The target is a DUF7718 domain-containing protein from unclassified Deltaproteobacteria, possibly a single domain of it: MGFTVQLEVWHDAKWNPIVRYDGSHGFPHKDVFRRNGESRKEPLKMSFKEALVFADKDIRDRWEIYLQRFLRGDWP

The starting binder is a nanobody: EVQLQASGGGLVQAGGSLRLSCAASGSIFSTYTMAWYRQSPGKERELVAKSIRSLAIRADSVKGRFTISNDAAKNTVDLQMNSLKPEDTAVYYCNADRASSLGLRPSEGDVWGQGTQVTVSS

Predicted starting complex, target first:
Amino acid sequence: MGFTVQLEVWHDAKWNPIVRYDGSHGFPHKDVFRRNGESRKEPLKMSFKEALVFADKDIRDRWEIYLQRFLRGDWP
Amino acid sequence: EVQLQASGGGLVQAGGSLRLSCAASGSIFSTYTMAWYRQSPGKERELVAKSIRSLAIRADSVKGRFTISNDAAKNTVDLQMNSLKPEDTAVYYCNADRASSLGLRPSEGDVWGQGTQVTVSS
């Protein structure tokens, strides 16, 4: 069974995605977003269950770094 | 310590809206990560949305239909639920995380409000 969760920031009067973890179909992956609207997909070489555990830890450990990079226009 | 009072639950027809409100007895806005979780019968409690200041995490199943908002002046965290579906039927719990964690699961020592029942009829 799949999952999708998304880290967002309220900036420029809208909610902006920063990272998304998708284990709902196909293969587990992490999407990353730049402030300019570009995005890219990073495959997660693991099972769907492992991907959920990874997403939880990745968010807990790295959300501040992702936010800082996003706000200055860099890839998270 | 912080105490949480959840309100706003009830019975609503599919397609309807509800606004859940969580009032806190202490200063919570910039110090705690505030969250709403829900639990359906026979299932584990799941994250609906989590927020601190201008950041939020949102579960896909409610993406676009539910909006979390924190209000430091009112000392509240609300969950606006639109386009409700029968599968949204659950007990909804307000949560405050002292560690300011943005993880998907509750932390040890979190503060919980009483649950408020939301029932969506077809």

Numbering runs sequentially along each chain, not by an antibody scheme. Nothing is measured in a lab: the structures are predicted, and each effect is judged from the computed interface.

The site combines a target strand, Thr4 to Trp10, with a helical surface bearing Asp56, Ile59, Trp63 and Leu67. Binder residues 54 to 60, mostly in CDR2, pair with the strand through backbone hydrogen bonds, while CDR3 lies against the helical surface.

The first trial, S54P, replaces a CDR2 serine whose backbone hydrogen-bonds to the target's Trp10. Computed binding goes up, and the variant becomes the running best. Proline keeps that bond and adds packing against target Val9. Its ring may also hold the loop in a suitable shape.

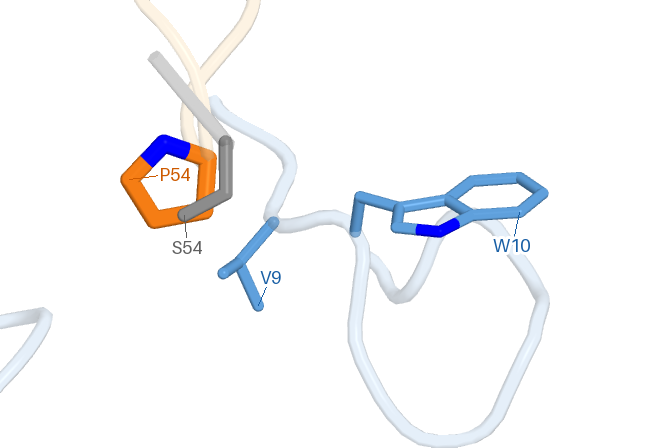
S54P beside target Val9 and Trp10, with the old side chain gray, the new one orange and target residues blue. In every panel, a dashed line is a polar contact in that particular model; only those that persist from model to model count as bonds in the text.

L104K changes a CDR3 leucine that touches target Val5, Ala55 and Asp56 and bonds to Asp56 through its backbone. Computed binding drops sharply, so leucine stays. No reliable pose emerges. Although the aspartate is close, putting a charge into this largely nonpolar patch is probably costly.

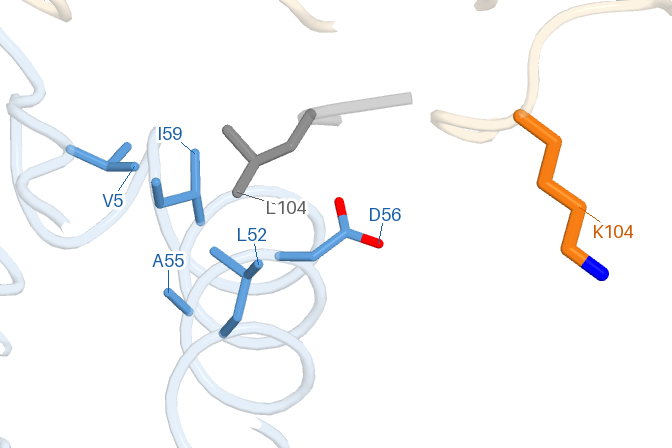
L104K overlaid on the earlier pose, with target Val5, Ala55, Asp56 and Ile59.

P54V exchanges the proline that meets target Val9 and Trp10. Computed binding goes down, and proline is retained. Valine makes the same local contacts, so these do not explain the difference. Elsewhere, binder Arg105 loses its salt bridge to target Asp56, perhaps because a less constrained loop seats the binder differently.

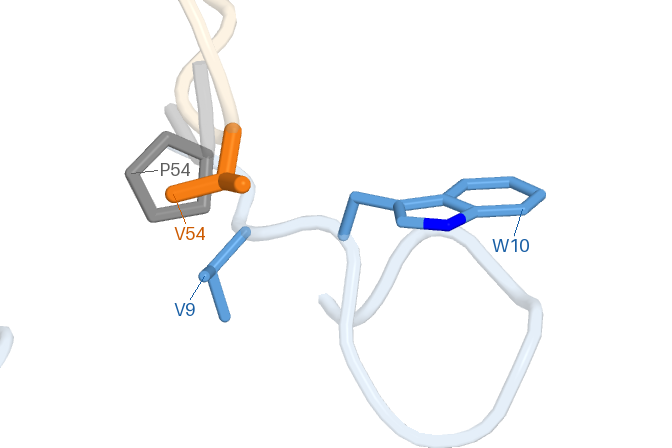
P54V with target Val9 and Trp10.

In CDR2, R58K replaces an arginine that pairs with the backbone of target Gln6 and forms a salt bridge with Glu8. The result is a large fall in computed binding, and the substitution is dropped. The complex cannot be modelled with confidence. Lysine preserves the charge, which suggests that arginine's reach or its forked hydrogen-bonding group matters.

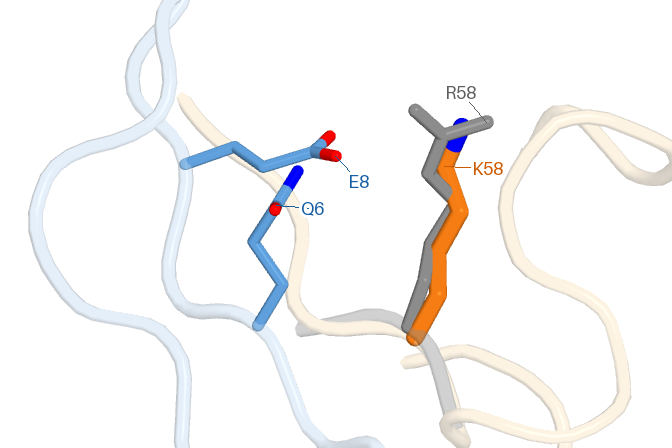
R58K overlaid on the earlier pose, near target Gln6 and Glu8.

The next trial combines L102I, G103S and L104G in CDR3. Binder Leu102 rests on target Trp63, Gly103 grazes target Asp56 and Arg60, and Leu104 fills the patch by target Val5. Computed binding goes far down, and none is kept. The pose is uncertain. Removing the side chain at 104 plausibly leaves a cavity, though this trial cannot separate the three effects.

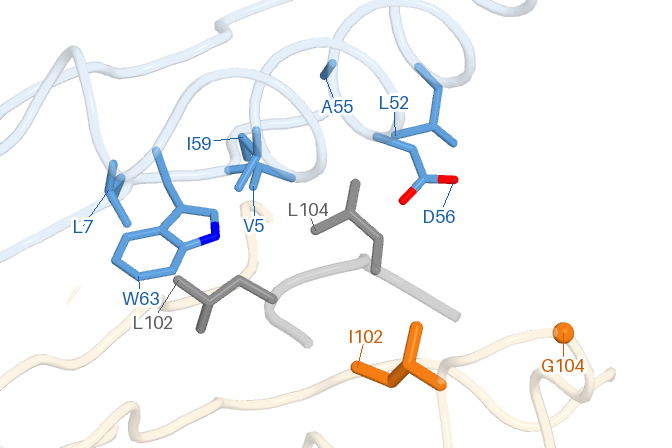
L104G and L102I overlaid on the earlier pose, with target Val5, Ala55, Asp56 and Trp63.

R53W, L55S and G103E also come together. Binder Arg53 has no consistent partner, Leu55 nestles among target Leu7, Val9, Trp63 and Leu67, and Gly103 lies near target Asp56. Computed binding falls steeply, leaving the running best unchanged. There is no dependable pose to inspect. Lost hydrophobic packing at 55 could contribute, as could a glutamate placed near an aspartate.

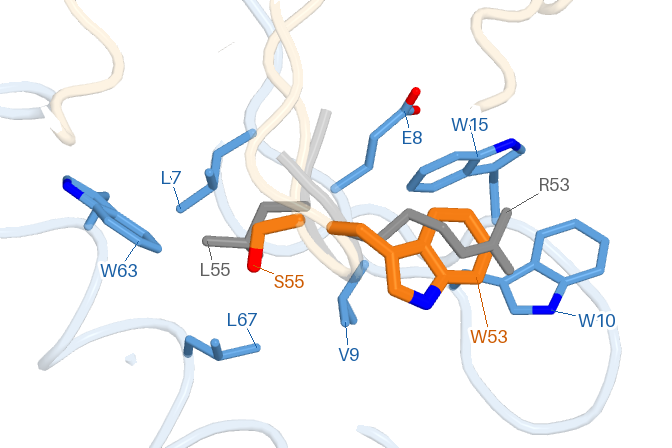
L55S and R53W with target Leu7, Val9, Trp10, Trp63 and Leu67.

I52W alters a CDR2 isoleucine that makes no lasting contact with the target. Computed binding rises, and the substitution is carried forward. The tryptophan reaches target Trp63, which binder Ser100 now touches too. The larger ring probably spans a gap that isoleucine leaves open.

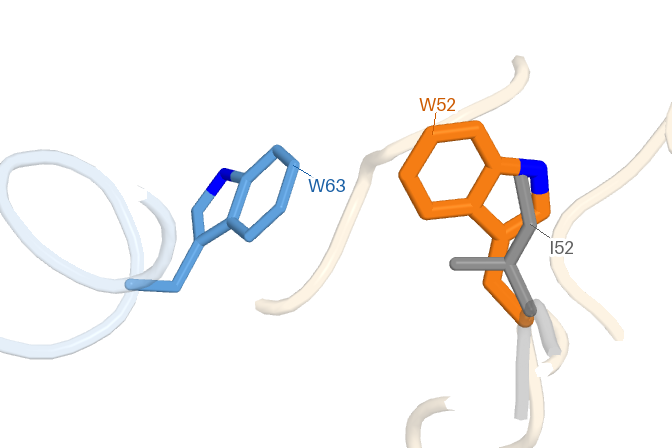
I52W beside target Trp63.

R58H tests the arginine that bonds to target Gln6 and both lies against Glu8 and pairs with its charge. Computed binding goes down heavily, so arginine remains. The model finds no convincing placement. Histidine is shorter and mostly neutral, and together with the lysine result this points to a need for arginine's particular geometry.

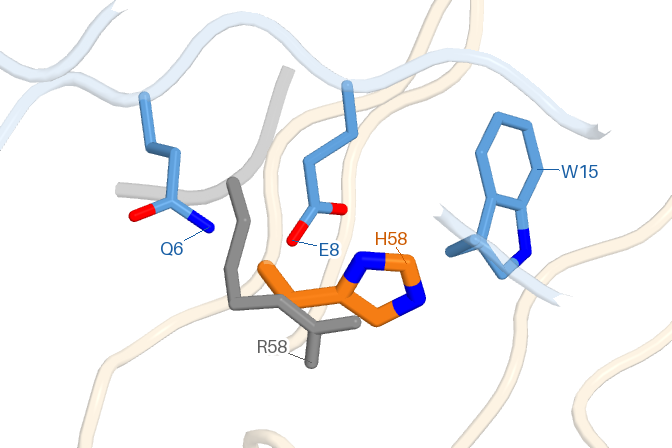
R58H with target Gln6, Glu8 and Trp15.

A59H enlarges a CDR2 alanine that only brushes target Thr4 and Val5. A steep drop in computed binding follows, and alanine is kept. Histidine packs against Val5, but binder Leu104 loses contact with target Ala55, and binder Arg105 loses its salt bridge. The extra bulk may push CDR3 out of position.

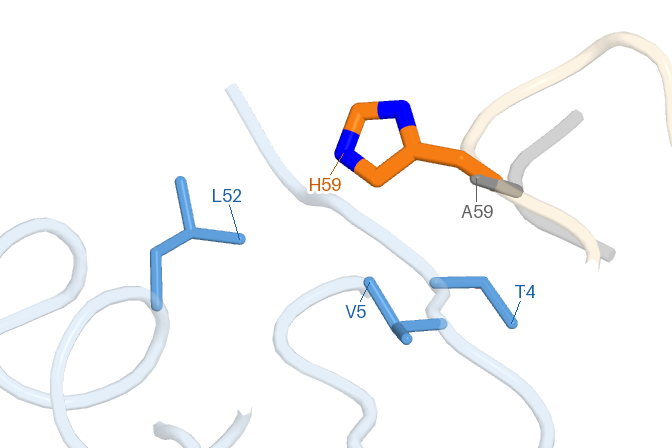
A59H near target Thr4, Val5 and Leu52.

L102Y swaps the CDR3 leucine that rests on target Trp63. Computed binding is about level, and the running best stands. Tyrosine touches the same tryptophan. Binder Trp52 and Pro54 gain contacts with target Leu7 and Leu67 respectively, while binder Ser100 leaves Trp63. The position seems to accept an aromatic ring without clear benefit.

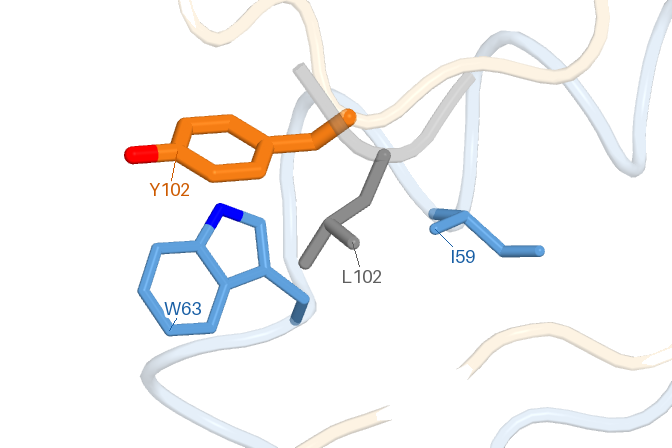
L102Y with target Ile59 and Trp63.

A59F puts a nonpolar ring in place of the alanine beside target Thr4 and Val5. Computed binding declines sharply, and the variant is set aside. Like histidine, phenylalanine gains packing on Val5 while the same two CDR3 contacts disappear. Since chemically different rings behave alike, size is the likely problem.

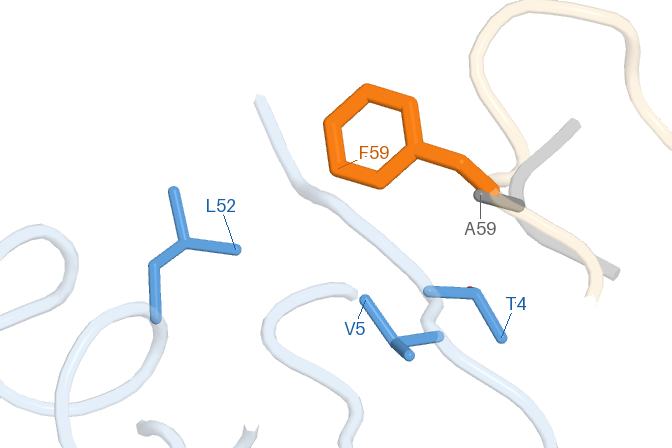
A59F near target Thr4, Val5 and Leu52.

I57F replaces a CDR2 isoleucine seated against target Leu7 and Ile59, between strand and helix. Computed binding goes down by a wide margin, so isoleucine stays. No trustworthy pose is predicted. Both residues are hydrophobic, suggesting that the space cannot take a broad, rigid ring.

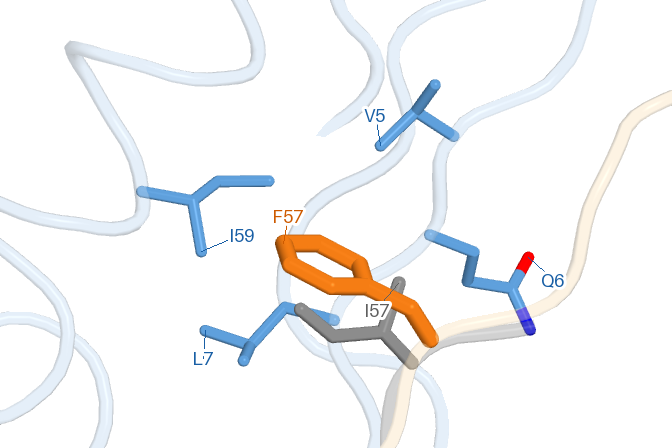
I57F among target Val5, Gln6, Leu7 and Ile59.

A56Y, R58H and A59Y change the paired strand together. Binder Ala56 bonds to the backbone of target Glu8 and touches Trp15, Arg58 engages target Gln6 and Glu8, and Ala59 skims target Thr4 and Val5. Computed binding plunges, and all three are discarded. The binder's placement is unresolved. R58H alone causes a large loss, as do other rings at 59, so the effect of A56Y is unknown.

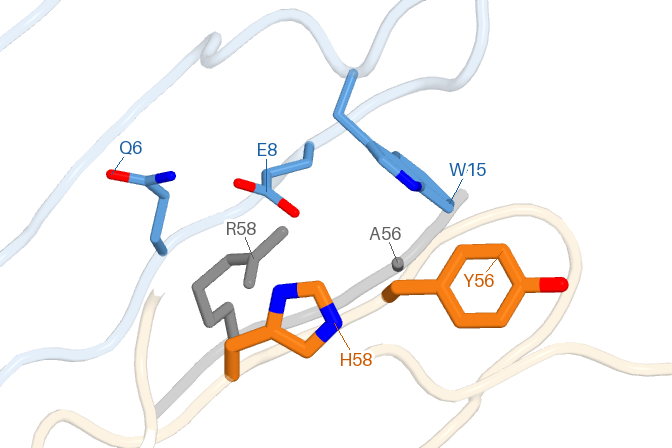
R58H and A56Y with target Gln6, Glu8 and Trp15.

G103S, now on its own, adds a side chain where CDR3 lightly meets target Asp56 and Arg60. Computed binding is much lower, and glycine is retained. Serine hydrogen-bonds to Asp56 and packs against Arg60, while binder Ser100 loses target Trp63. These contacts hardly explain so large a loss. The loop may need a backbone conformation that glycine adopts more easily.

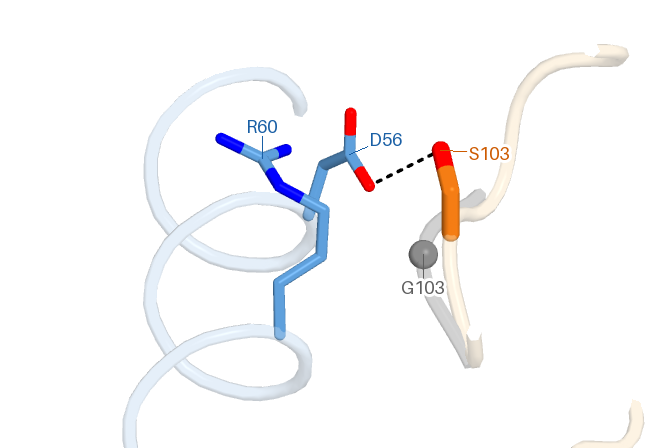
G103S beside target Asp56 and Arg60.

Another trial joins L55D, L102Y and R105S. Binder Leu55 contacts target Val9, Trp63 and Leu67, Leu102 shares that tryptophan, and Arg105 forms the salt bridge to target Asp56. Computed binding goes down greatly, and the set is not kept. No pose is well supported. Because L102Y alone is roughly neutral, suspicion falls on the charge in a hydrophobic cluster, the removed salt bridge, or both.

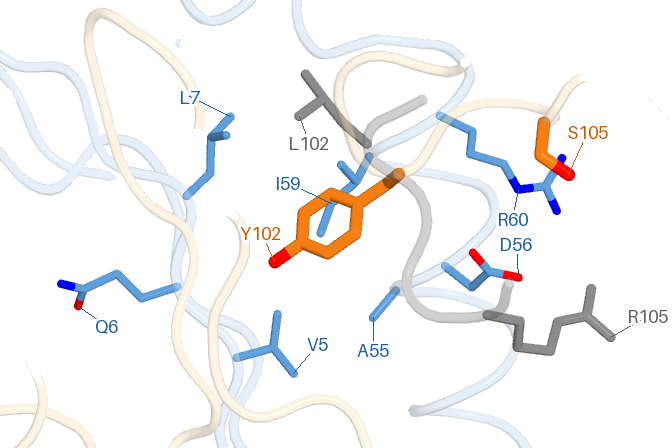
L102Y and R105S overlaid on the earlier pose, with target Asp56, Ile59 and Arg60.

L55M, L102Y and L104I replace three binder leucines. The first touches target Val9, Trp63 and Leu67, the second Trp63, and the third Val5, Ala55 and Asp56. Computed binding goes up, and all three enter the running best. The old contacts persist, while Met55 adds target Leu7 and Ile104 adds target Ile59. Binder Trp52, Ile57 and Arg105 also gain packing on target Leu7, Val5 and Val53 respectively, though binder Ser100 leaves Trp63. A closer hydrophobic fit is plausible, but no single substitution can take the credit.

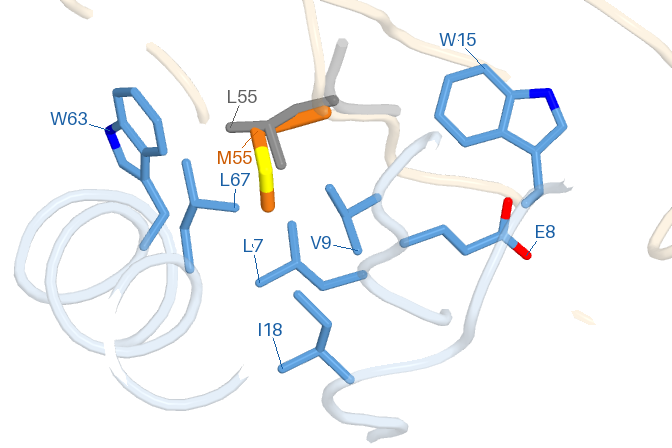
L55M among target Leu7, Val9, Trp63 and Leu67.

The overall best design carries I52W, S54P, L55M, L102Y and L104I, with computed binding far above that of the start: EVQLQASGGGLVQAGGSLRLSCAASGSIFSTYTMAWYRQSPGKERELVAKSWRPMAIRADSVKGRFTISNDAAKNTVDLQMNSLKPEDTAVYYCNADRASSYGIRPSEGDVWGQGTQVTVSS

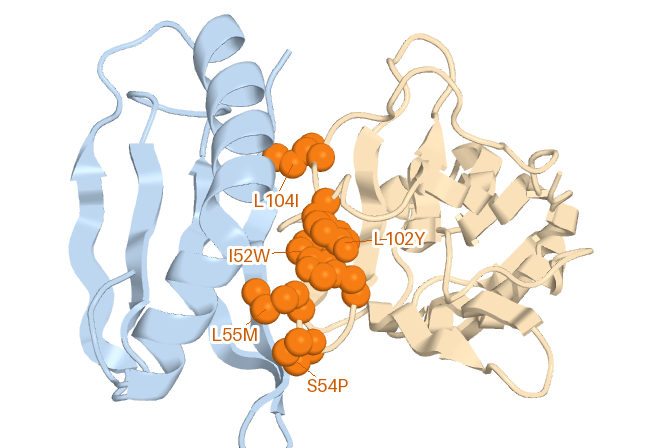
The final complex, with the target pale blue, the binder pale orange and side chains that differ from the start as orange spheres.

Against this target, the predictions favor a binder that pairs with the exposed strand through its backbone at 54, 56, 58 and 60, with proline at 54 and arginine at 58 to meet target Glu8. They favor surrounding target Trp63 with tryptophan at 52, a flexible hydrophobic side chain at 55, and leucine or tyrosine at 102. Branched aliphatic residues at 57 and 104 cover target Val5 and Ile59, while binder Arg105 pairs with target Asp56.

The predictions argue against rings at binder positions 57 and 59, against replacing Arg58 or Gly103, and against charge at 104. Polar residues at 55 also look unfavorable, although that evidence comes only from combined substitutions.